Designing an antibody Fv against a nitrogen fixation NifU-related protein

Target sequence: MSEKEIYSELILDLYRNPVNFGSLGKADISVEGGNPLCGDEVKFELRVSKGKIEEIMFSGHGCAISRAAESLLTEMVKGKTLHEVEKLTEKDMFGLLGNVIQTRVKCALLGLVVLKEGIRAYGKNPERKAVVTGIRI

Starting Fv: VH: QVQLVQSGAEVKKPGSSVKVSCKASGYTSTIDIINWVRQAPGQGLEWIGQIFVSFDFTNYNAKFQGRVTITVDKSTTTAYMELSSLRSEDTAVYFCAGVGEDDDSFSFAYWGQGTTVTVSS VL: DIQMTQSPSSLSASVGDRVTITCKASQDIDDELAWYQQKPGKAPKFLIYYADKLDWGVPDRFSGSGSGTDFTLTISSLQPEDFATYFCQQVYSRTLTFGQGTKLEIK

Computed backbone of the complex, before any changes:
Amino acid sequence: MSEKEIYSELILDLYRNPVNFGSLGKADISVEGGNPLCGDEVKFELRVSKGKIEEIMFSGHGCAISRAAESLLTEMVKGKTLHEVEKLTEKDMFGLLGNVIQTRVKCALLGLVVLKEGIRAYGKNPERKAVVTGIRI
Amino acid sequence: QVQLVQSGAEVKKPGSSVKVSCKASGYTSTIDIINWVRQAPGQGLEWIGQIFVSFDFTNYNAKFQGRVTITVDKSTTTAYMELSSLRSEDTAVYFCAGVGEDDDSFSFAYWGQGTTVTVSS
Amino acid sequence: DIQMTQSPSSLSASVGDRVTITCKASQDIDDELAWYQQKPGKAPKFLIYYADKLDWGVPDRFSGSGSGTDFTLTISSLQPEDFATYFCQQVYSRTLTFGQGTKLEIK
């Protein structure tokens, strides 16, 4: 991390006290991925009811931006339909995080990419369950 | 031994569009980001935009926002830059440039040979 | 957008001379700066990343320095093949920008 990077107070708060951090005992979607360059790893576990995200937790480790992004993302997607989440883009994440420098773009977007891959896999599975690992960005 | 090979020169009328291709060959999985840069005759380099190859994220210079679309076809390892509503000021050599997969400097290590686009009536 | 201003716009020098080209950023970009060499009719060639680190195969007569807003490219003993235009580029922000270029001519 560059010493000249300036994090907003929100990002630092979410890095120290992440929201929705932990594990679900039973999940309909379990998806995991990472970014080797920044060392970030994230896992999402979701419960889905009637096509909506009923509960979501994340775990893993990473830089302040990655961890804050995952907290913000999980808060944003609670109660949304899977279709609504599939429509999220990088603009939504940058709207939550603020101005993200070039070297942190992958850290900022890791969670969104991983979450959307898990939702896509769930949508393809007639058993309404997805376990996806090894996603790299 | 990554090589970026661009499509040939184009002559266009004002108001039309151009789509320039940039095909990666060799160990193409080593390119993480494709950038597009142009250079008008006798002028410097101007960044147009970029696409992150591994996921669907594009980032454009505001000057070109609304007129440019950058895409990638992973099955053919080919990136495209389409510029619409062409005007004479868009006459330039257009380059694609690549950033390596594990390159945290984000510097443009690989360059295509350039594609001359001439806009004249 | 971050403006990158190079000085001088052009210069003439003799083989063997020490040449210095400067690049100034309109805001602090840490060390997120690259240098490129471009010969007429050719694509740019990558020289330096992180302000002071040479790419593979770049002759050691090239060096870079600086951080924050002020950066320099130095050629310690100019060779005939160094006749070119040199560009700096910031890679700090998501809108990447180049300096306007410095044309180096051999006397």

The site on this NifU-related protein combines nonpolar side chains (F94, V100, I101, V105, L109, V113, I137) with polar ones (E90, Q102, T103, K106). Target residues carry no prefix, while H: and L: mark the binder's heavy and light chains, each numbered sequentially. At the start, CDR-H2 phenylalanines cover the surface around V105 and L109, CDR-H3 reaches Q102 and T103, and CDR-L3 lies along V100 to Q102. Salt bridges join H:D32 to K106 and L:D28 to K4.

All structures and outcomes here are computed, so statements about binding describe predicted interface quality, untested by experiment. Each variant is compared with its parent, the best design so far.

The first variant is H:S105→A + L:R94→W. The serine, in CDR-H3, has no lasting target contact, whereas the arginine, in CDR-L3, rests against F94, V100 and V105 and hydrogen bonds to the V100 backbone. The pair is predicted to be damaging, and no reliable bound arrangement emerges. Replacing a flexible, well-connected arginine with a rigid indole is the likelier cause, although the swaps are not separated.

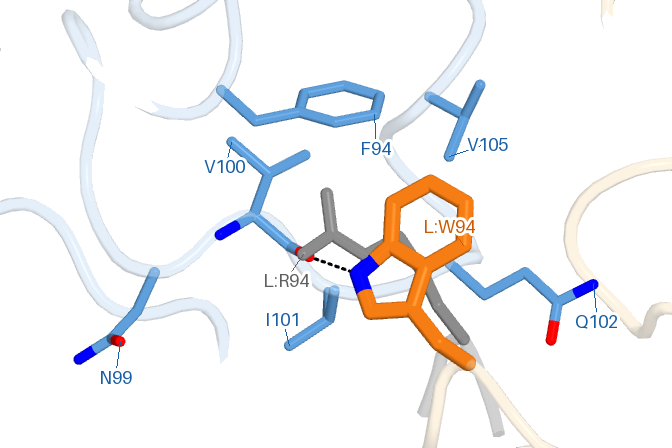
L:R94→W near F94, V100 and V105, with the old side chain gray, the new one orange and target residues blue. In every panel, a dashed line is a polar contact in that particular model; the text counts only contacts that most of the models share.

H:D102→W changes a CDR-H3 aspartate that only grazes L37. Predicted affinity is lower, and the Fv cannot be placed on the target with confidence. So faint a contact does not explain the loss; perhaps the loop needs the aspartate's charge or cannot accommodate a large ring.

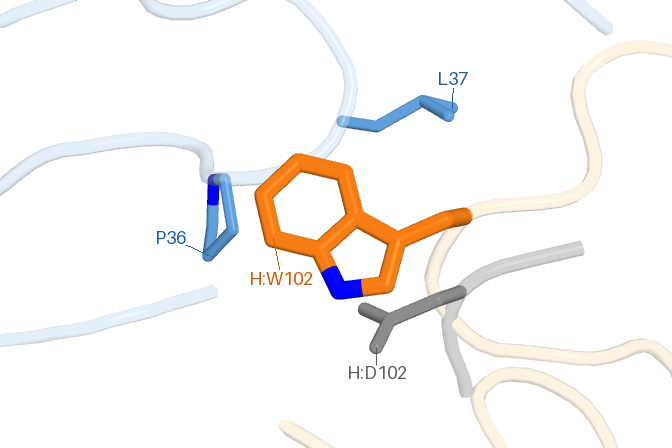
H:D102→W beside target residues P36 and L37.

In H:F106→N + L:R94→G, both original residues engage the target: the CDR-H3 phenylalanine lies against Q102 and T103, and the arginine against F94, V100 and V105. Predicted affinity decreases, leaving the binding geometry uncertain. Both swaps remove packing surface, and glycine may also loosen CDR-L3, so either could be responsible.

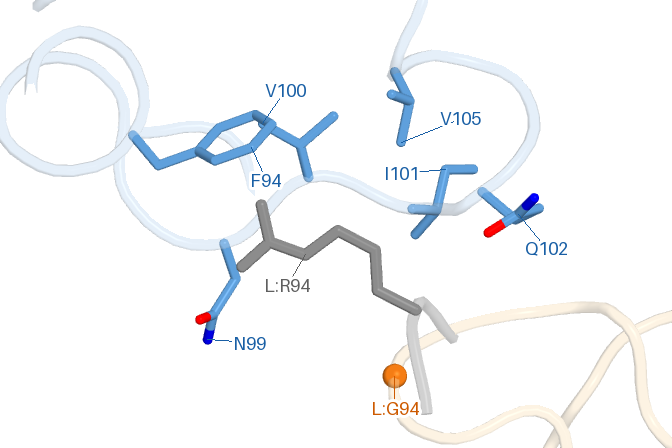
L:R94→G with target residues F94, V100, Q102 and V105.

H:F55→M alters the CDR-H2 residue that sits against K106, L109, V113 and I137. The swap is predicted to be advantageous, and this variant becomes the parent. Methionine keeps the same partners, although nearby H:F52 loses its contact with K106. A flexible nonpolar chain probably follows this largely aliphatic surface more comfortably than a flat ring does.

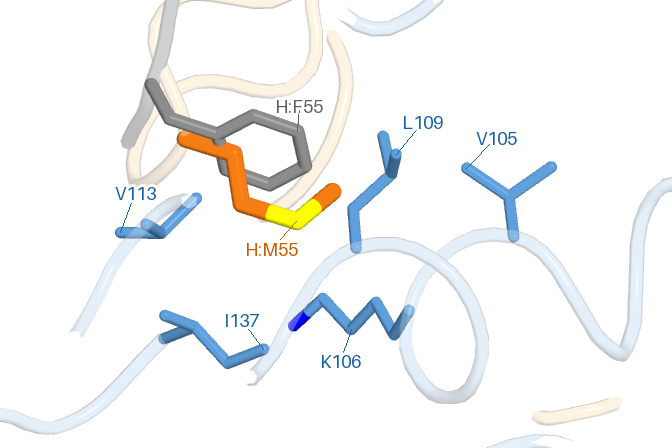
H:F55→M among target residues K106, L109, V113 and I137.

Also in CDR-H2, H:F57→W enlarges a ring that touches E90, F94, V105 and L109. Predicted affinity is lower than the parent's. With no dependable model of the complex, the cause is unclear, though the larger ring may be hard to fit among its present neighbours.

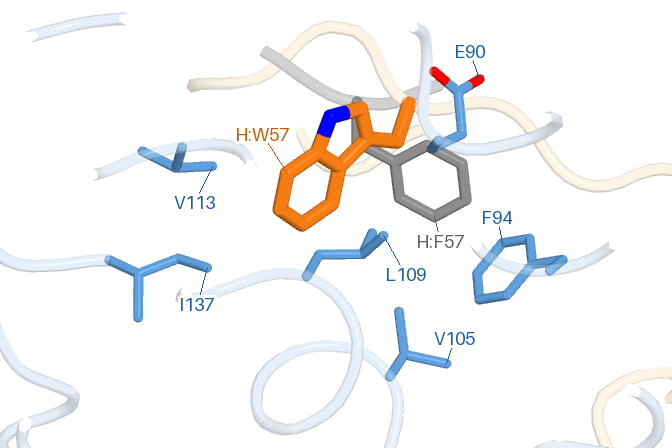
H:F57→W near target residues E90, F94, V105 and L109.

H:F57→W + L:R94→L combines that swap with a change in CDR-L3. The outgoing phenylalanine and arginine both touch F94 and V105, and the arginine also bonds to the V100 backbone. Predicted affinity increases, and both swaps are carried forward.

The tryptophan retains the phenylalanine's contacts and adds a hydrogen bond to E90, which its ring NH makes possible. The leucine meets F94 and V100, its backbone bonds to Q102, and H:Q50 gains a hydrogen bond to Q102 as well. Since tryptophan alone is unfavorable, the leucine is what makes the difference in this background. Plausibly, a compact nonpolar residue leaves room for the indole while still covering F94. A swap's value can thus depend on a residue in the other chain.

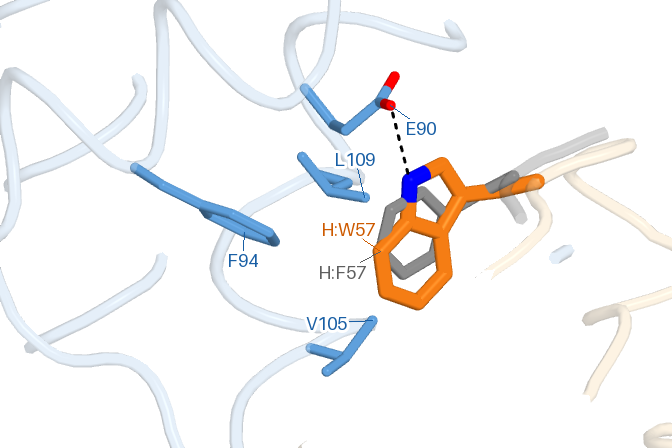
H:F57→W, made together with L:R94→L, beside E90, F94, V105 and L109.

H:D104→I + L:E32→Y replaces two acidic residues. The CDR-H3 aspartate leans on L37, and the CDR-L1 glutamate just brushes T103. Predicted affinity is higher, making this the new parent. Isoleucine stays against L37, and tyrosine settles on I101. Each offers nonpolar surface to a nonpolar partner, and shedding the charges may make these positions easier to bury, but their separate contributions are unknown.

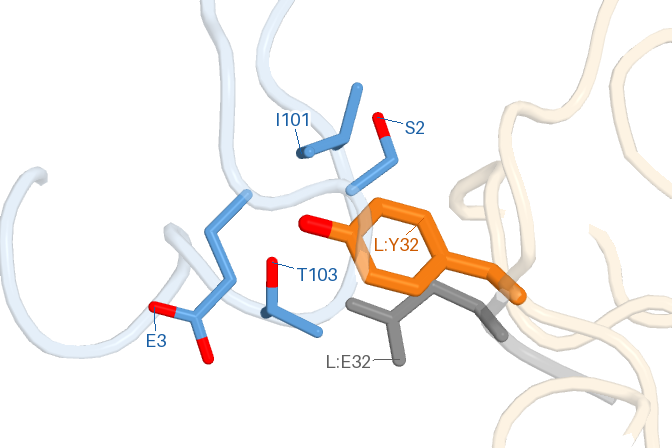
L:E32→Y with target residues I101 and T103.

H:F52→Y adds a hydroxyl to a CDR-H2 ring that, in this parent, contacts V105 and K106. The change is predicted to be advantageous and is kept. Tyrosine preserves that packing and hydrogen bonds to both the side chain and the backbone of Q102, while H:W57 loses touch with L109. The gain probably comes from adding polar bonding without giving up the ring.

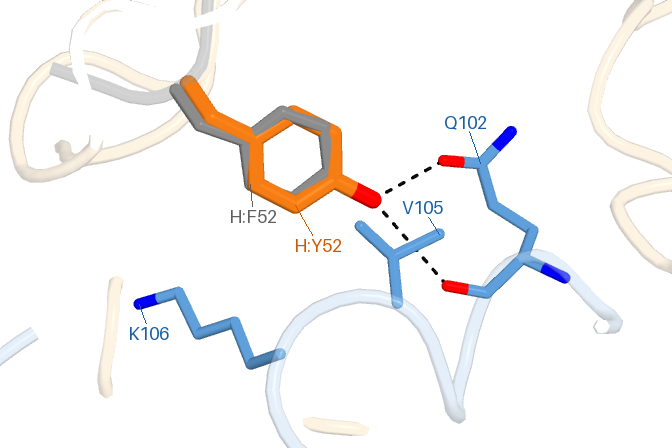
H:F52→Y beside target residues Q102, V105 and K106.

L:Y92→F removes a hydroxyl in CDR-L3, where the tyrosine lies on I101 and shares a backbone-to-backbone hydrogen bond with Q102. The swap is predicted to be tolerated, with little change either way, so the parent stays. Phenylalanine makes the same contacts, which is reasonable because neither requires the hydroxyl.

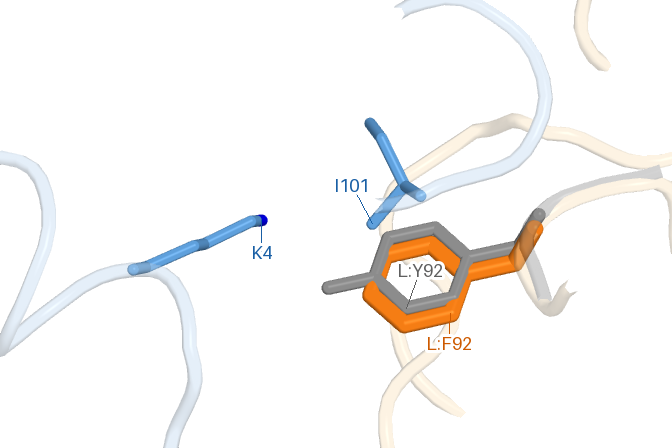
L:Y92→F near target residues K4 and I101.

H:F106→Y + L:L96→N adds polarity at two positions, in CDR-H3 and CDR-L3, that both press against Q102. Predicted affinity decreases. Tyrosine reaches Q102 and T103, and asparagine hydrogen bonds to Q102, but H:Y52 loses its bond to the Q102 backbone. The new polar groups may cost more to strip of water than they return in bonding; an added hydrogen bond is no guarantee of a gain.

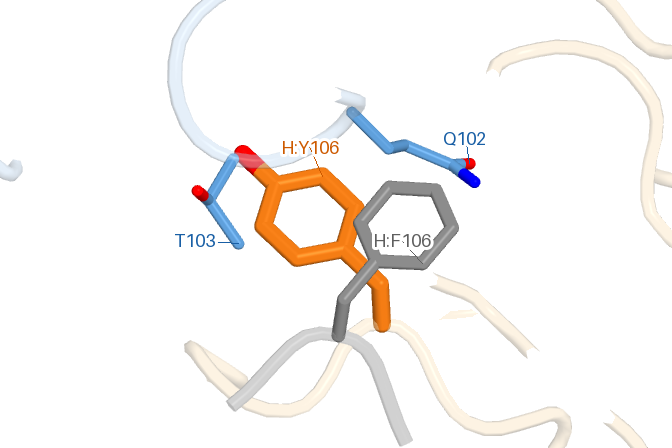
H:F106→Y beside target residues Q102 and T103.

H:S54→N lengthens a CDR-H2 side chain that touches I137. Predicted affinity is essentially unchanged, and serine is retained. Asparagine still meets I137, while the bond from H:Y52 to the Q102 backbone and the contact of L:Y32 with I101 disappear. This suggests that neither interaction is decisive.

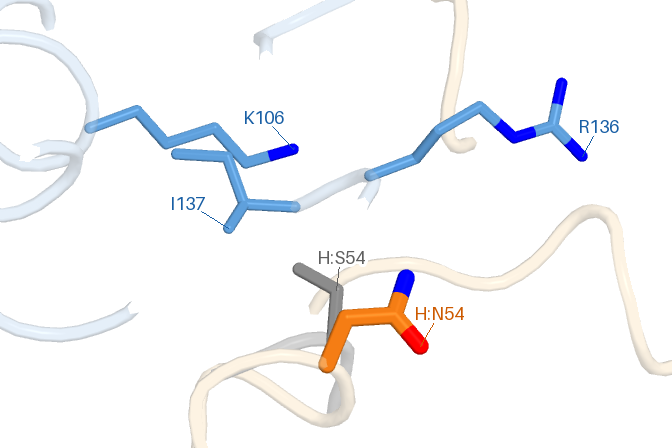
H:S54→N with target residues K106, R136 and I137.

H:D103→E + H:F106→I lies entirely within CDR-H3. The aspartate has no persistent target partner, and the phenylalanine contacts Q102. The pair is predicted to be advantageous and joins the parent.

Glutamate now rests on L37 and forms a salt bridge with K106, probably because its extra methylene extends its reach. Isoleucine covers Q102 and T103 while keeping that position nonpolar. Elsewhere, H:W57 regains L109 and H:Y52 gives up its bond to the Q102 backbone. The salt bridge is an attractive explanation, but neither swap is tested alone.

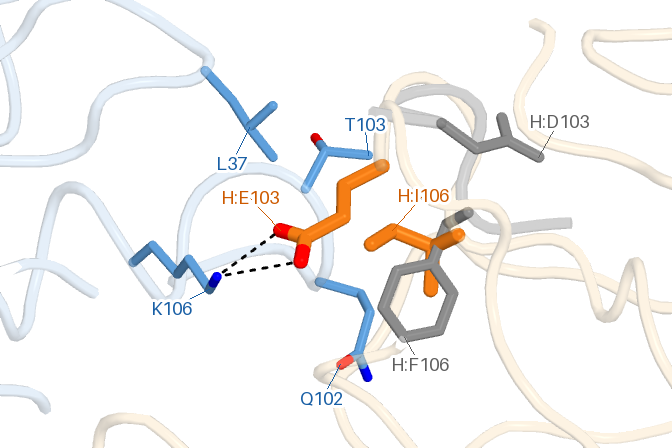
H:D103→E + H:F106→I among L37, Q102, T103 and K106.

H:Y52→Q + H:D102→Q replaces the tyrosine that bonds to Q102 and lies across V105 and K106, along with the aspartate that skims L37. Predicted affinity is far lower. H:Q52 makes only glancing contact with the tyrosine's partners, and H:Q102 has no stable contact. L:L94 gains packing against the target's Q102, but L:S93 loses its backbone bond to it. Glutamine's polar tip probably cannot substitute for the ring, though losing the aspartate may also matter.

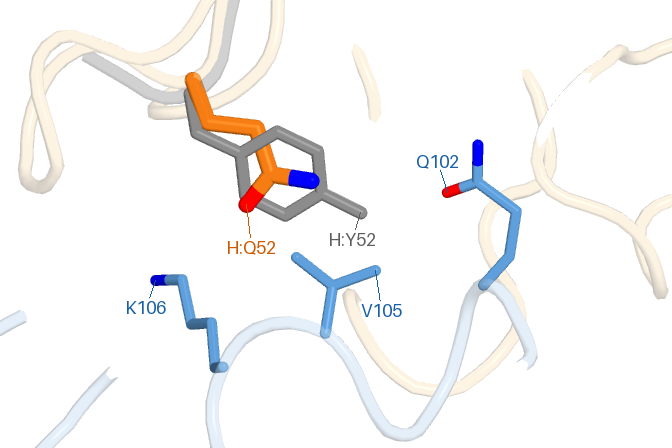
H:Y52→Q near target residues Q102, V105 and K106.

H:Y52→L + L:Y92→I exchanges two tyrosines for aliphatic residues. The first engages Q102, V105 and K106, and the second I101 and the Q102 backbone. The combination is predicted to be severely damaging. Isoleucine preserves the light-chain contacts and L:L94 again gains packing on Q102, but leucine scarcely reaches V105 and K106 and makes no bond to Q102. This points to H:52 as the likelier source of the loss, where nonpolar character alone seems insufficient.

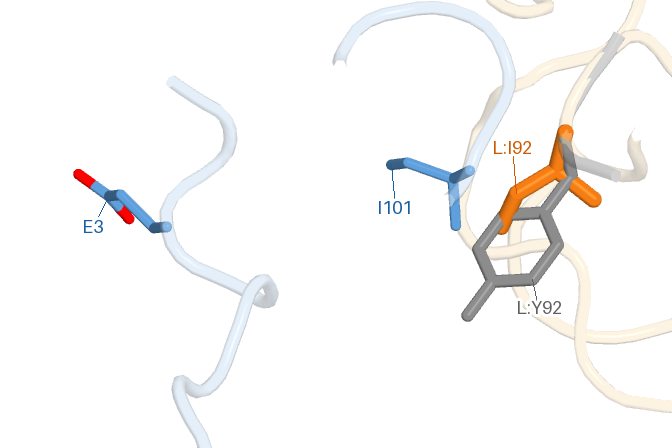
L:Y92→I beside target residues E3 and I101.

In H:S54→G + H:D102→V, the outgoing serine contacts I137 and the aspartate lies at the fringe of L37. Predicted affinity decreases. Glycine only brushes R136 and I137, and valine finds no steady partner. Although H:Y52 recovers its bond to the Q102 backbone, H:E103 loses both L37 and its salt bridge with K106. One possibility is that H:D102 helps shape CDR-H3, which would fit the losses seen with tryptophan and glutamine there, but the glycine may contribute too.

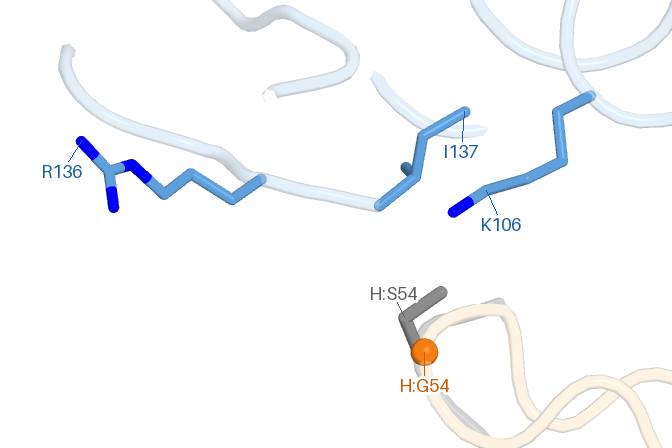
H:S54→G with target residues K106, R136 and I137.

H:S54→D + L:L94→D puts aspartate in place of the serine beside I137 and of the leucine that covers F94 and bonds to Q102 through its backbone. Predicted affinity decreases sharply, and no trustworthy bound structure results. Both swaps would bring charge against nonpolar side chains, a likely penalty that cannot be assigned to either one alone.

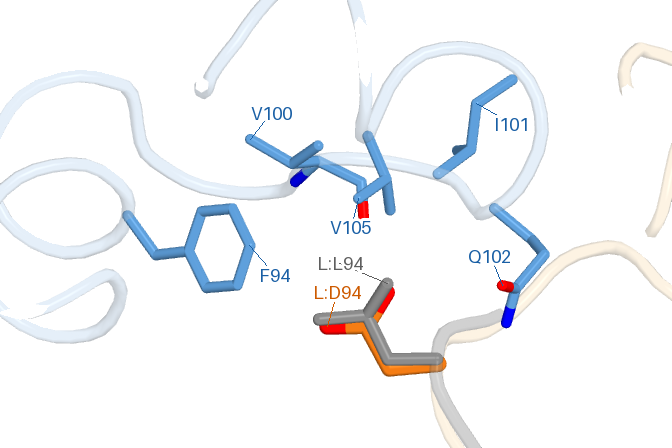
L:L94→D, overlaid on the parent's pose, near F94, V100, Q102 and V105.

The best design overall carries H:F52→Y + H:F55→M + H:F57→W + H:D103→E + H:D104→I + H:F106→I + L:E32→Y + L:R94→L. Its predicted affinity is far higher than that of the starting Fv, and its interface is modelled with confidence.

Final Fv: VH: QVQLVQSGAEVKKPGSSVKVSCKASGYTSTIDIINWVRQAPGQGLEWIGQIYVSMDWTNYNAKFQGRVTITVDKSTTTAYMELSSLRSEDTAVYFCAGVGEDEISISFAYWGQGTTVTVSS VL: DIQMTQSPSSLSASVGDRVTITCKASQDIDDYLAWYQQKPGKAPKFLIYYADKLDWGVPDRFSGSGSGTDFTLTISSLQPEDFATYFCQQVYSLTLTFGQGTKLEIK

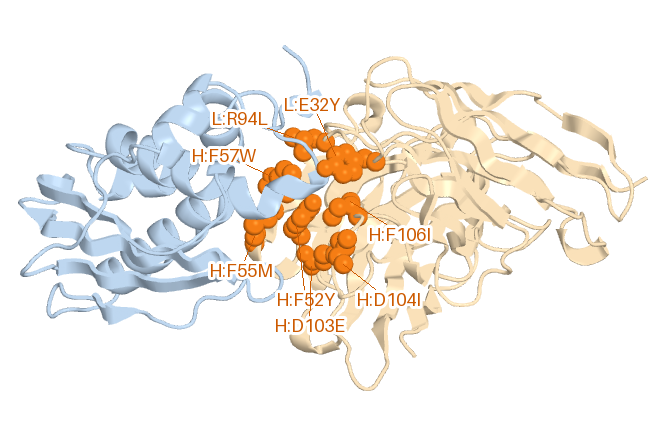
The whole final complex, with the target pale blue, the binder pale orange and side chains that differ from the start as orange spheres.

Against this target, the predictions favor well-fitted nonpolar cover over F94, V105, L109, V113 and I137. CDR-H2 supplies much of it, with an aromatic ring at H:52, preferably tyrosine, and a flexible methionine at H:55. Tryptophan at H:57 bonds to E90, but is favored only when accompanied by leucine at L:94. Rings at L:32 and L:92 cover I101, and the latter needs no hydroxyl.

The favored polar contacts centre on Q102 and K106. H:Q50, H:Y52 and the CDR-L3 backbone hydrogen bond to Q102, with nonpolar H:I106 and L:L96 alongside, while acidic H:D32 and H:E103 pair with K106.

The predictions argue against removing the ring at H:52, replacing H:D102, making H:106 and L:96 more polar, or placing aspartate or glycine at H:54 and L:94. Tryptophan at L:94 also fares poorly. Most of these cautions come from paired swaps, so they apply most firmly to the combinations tried.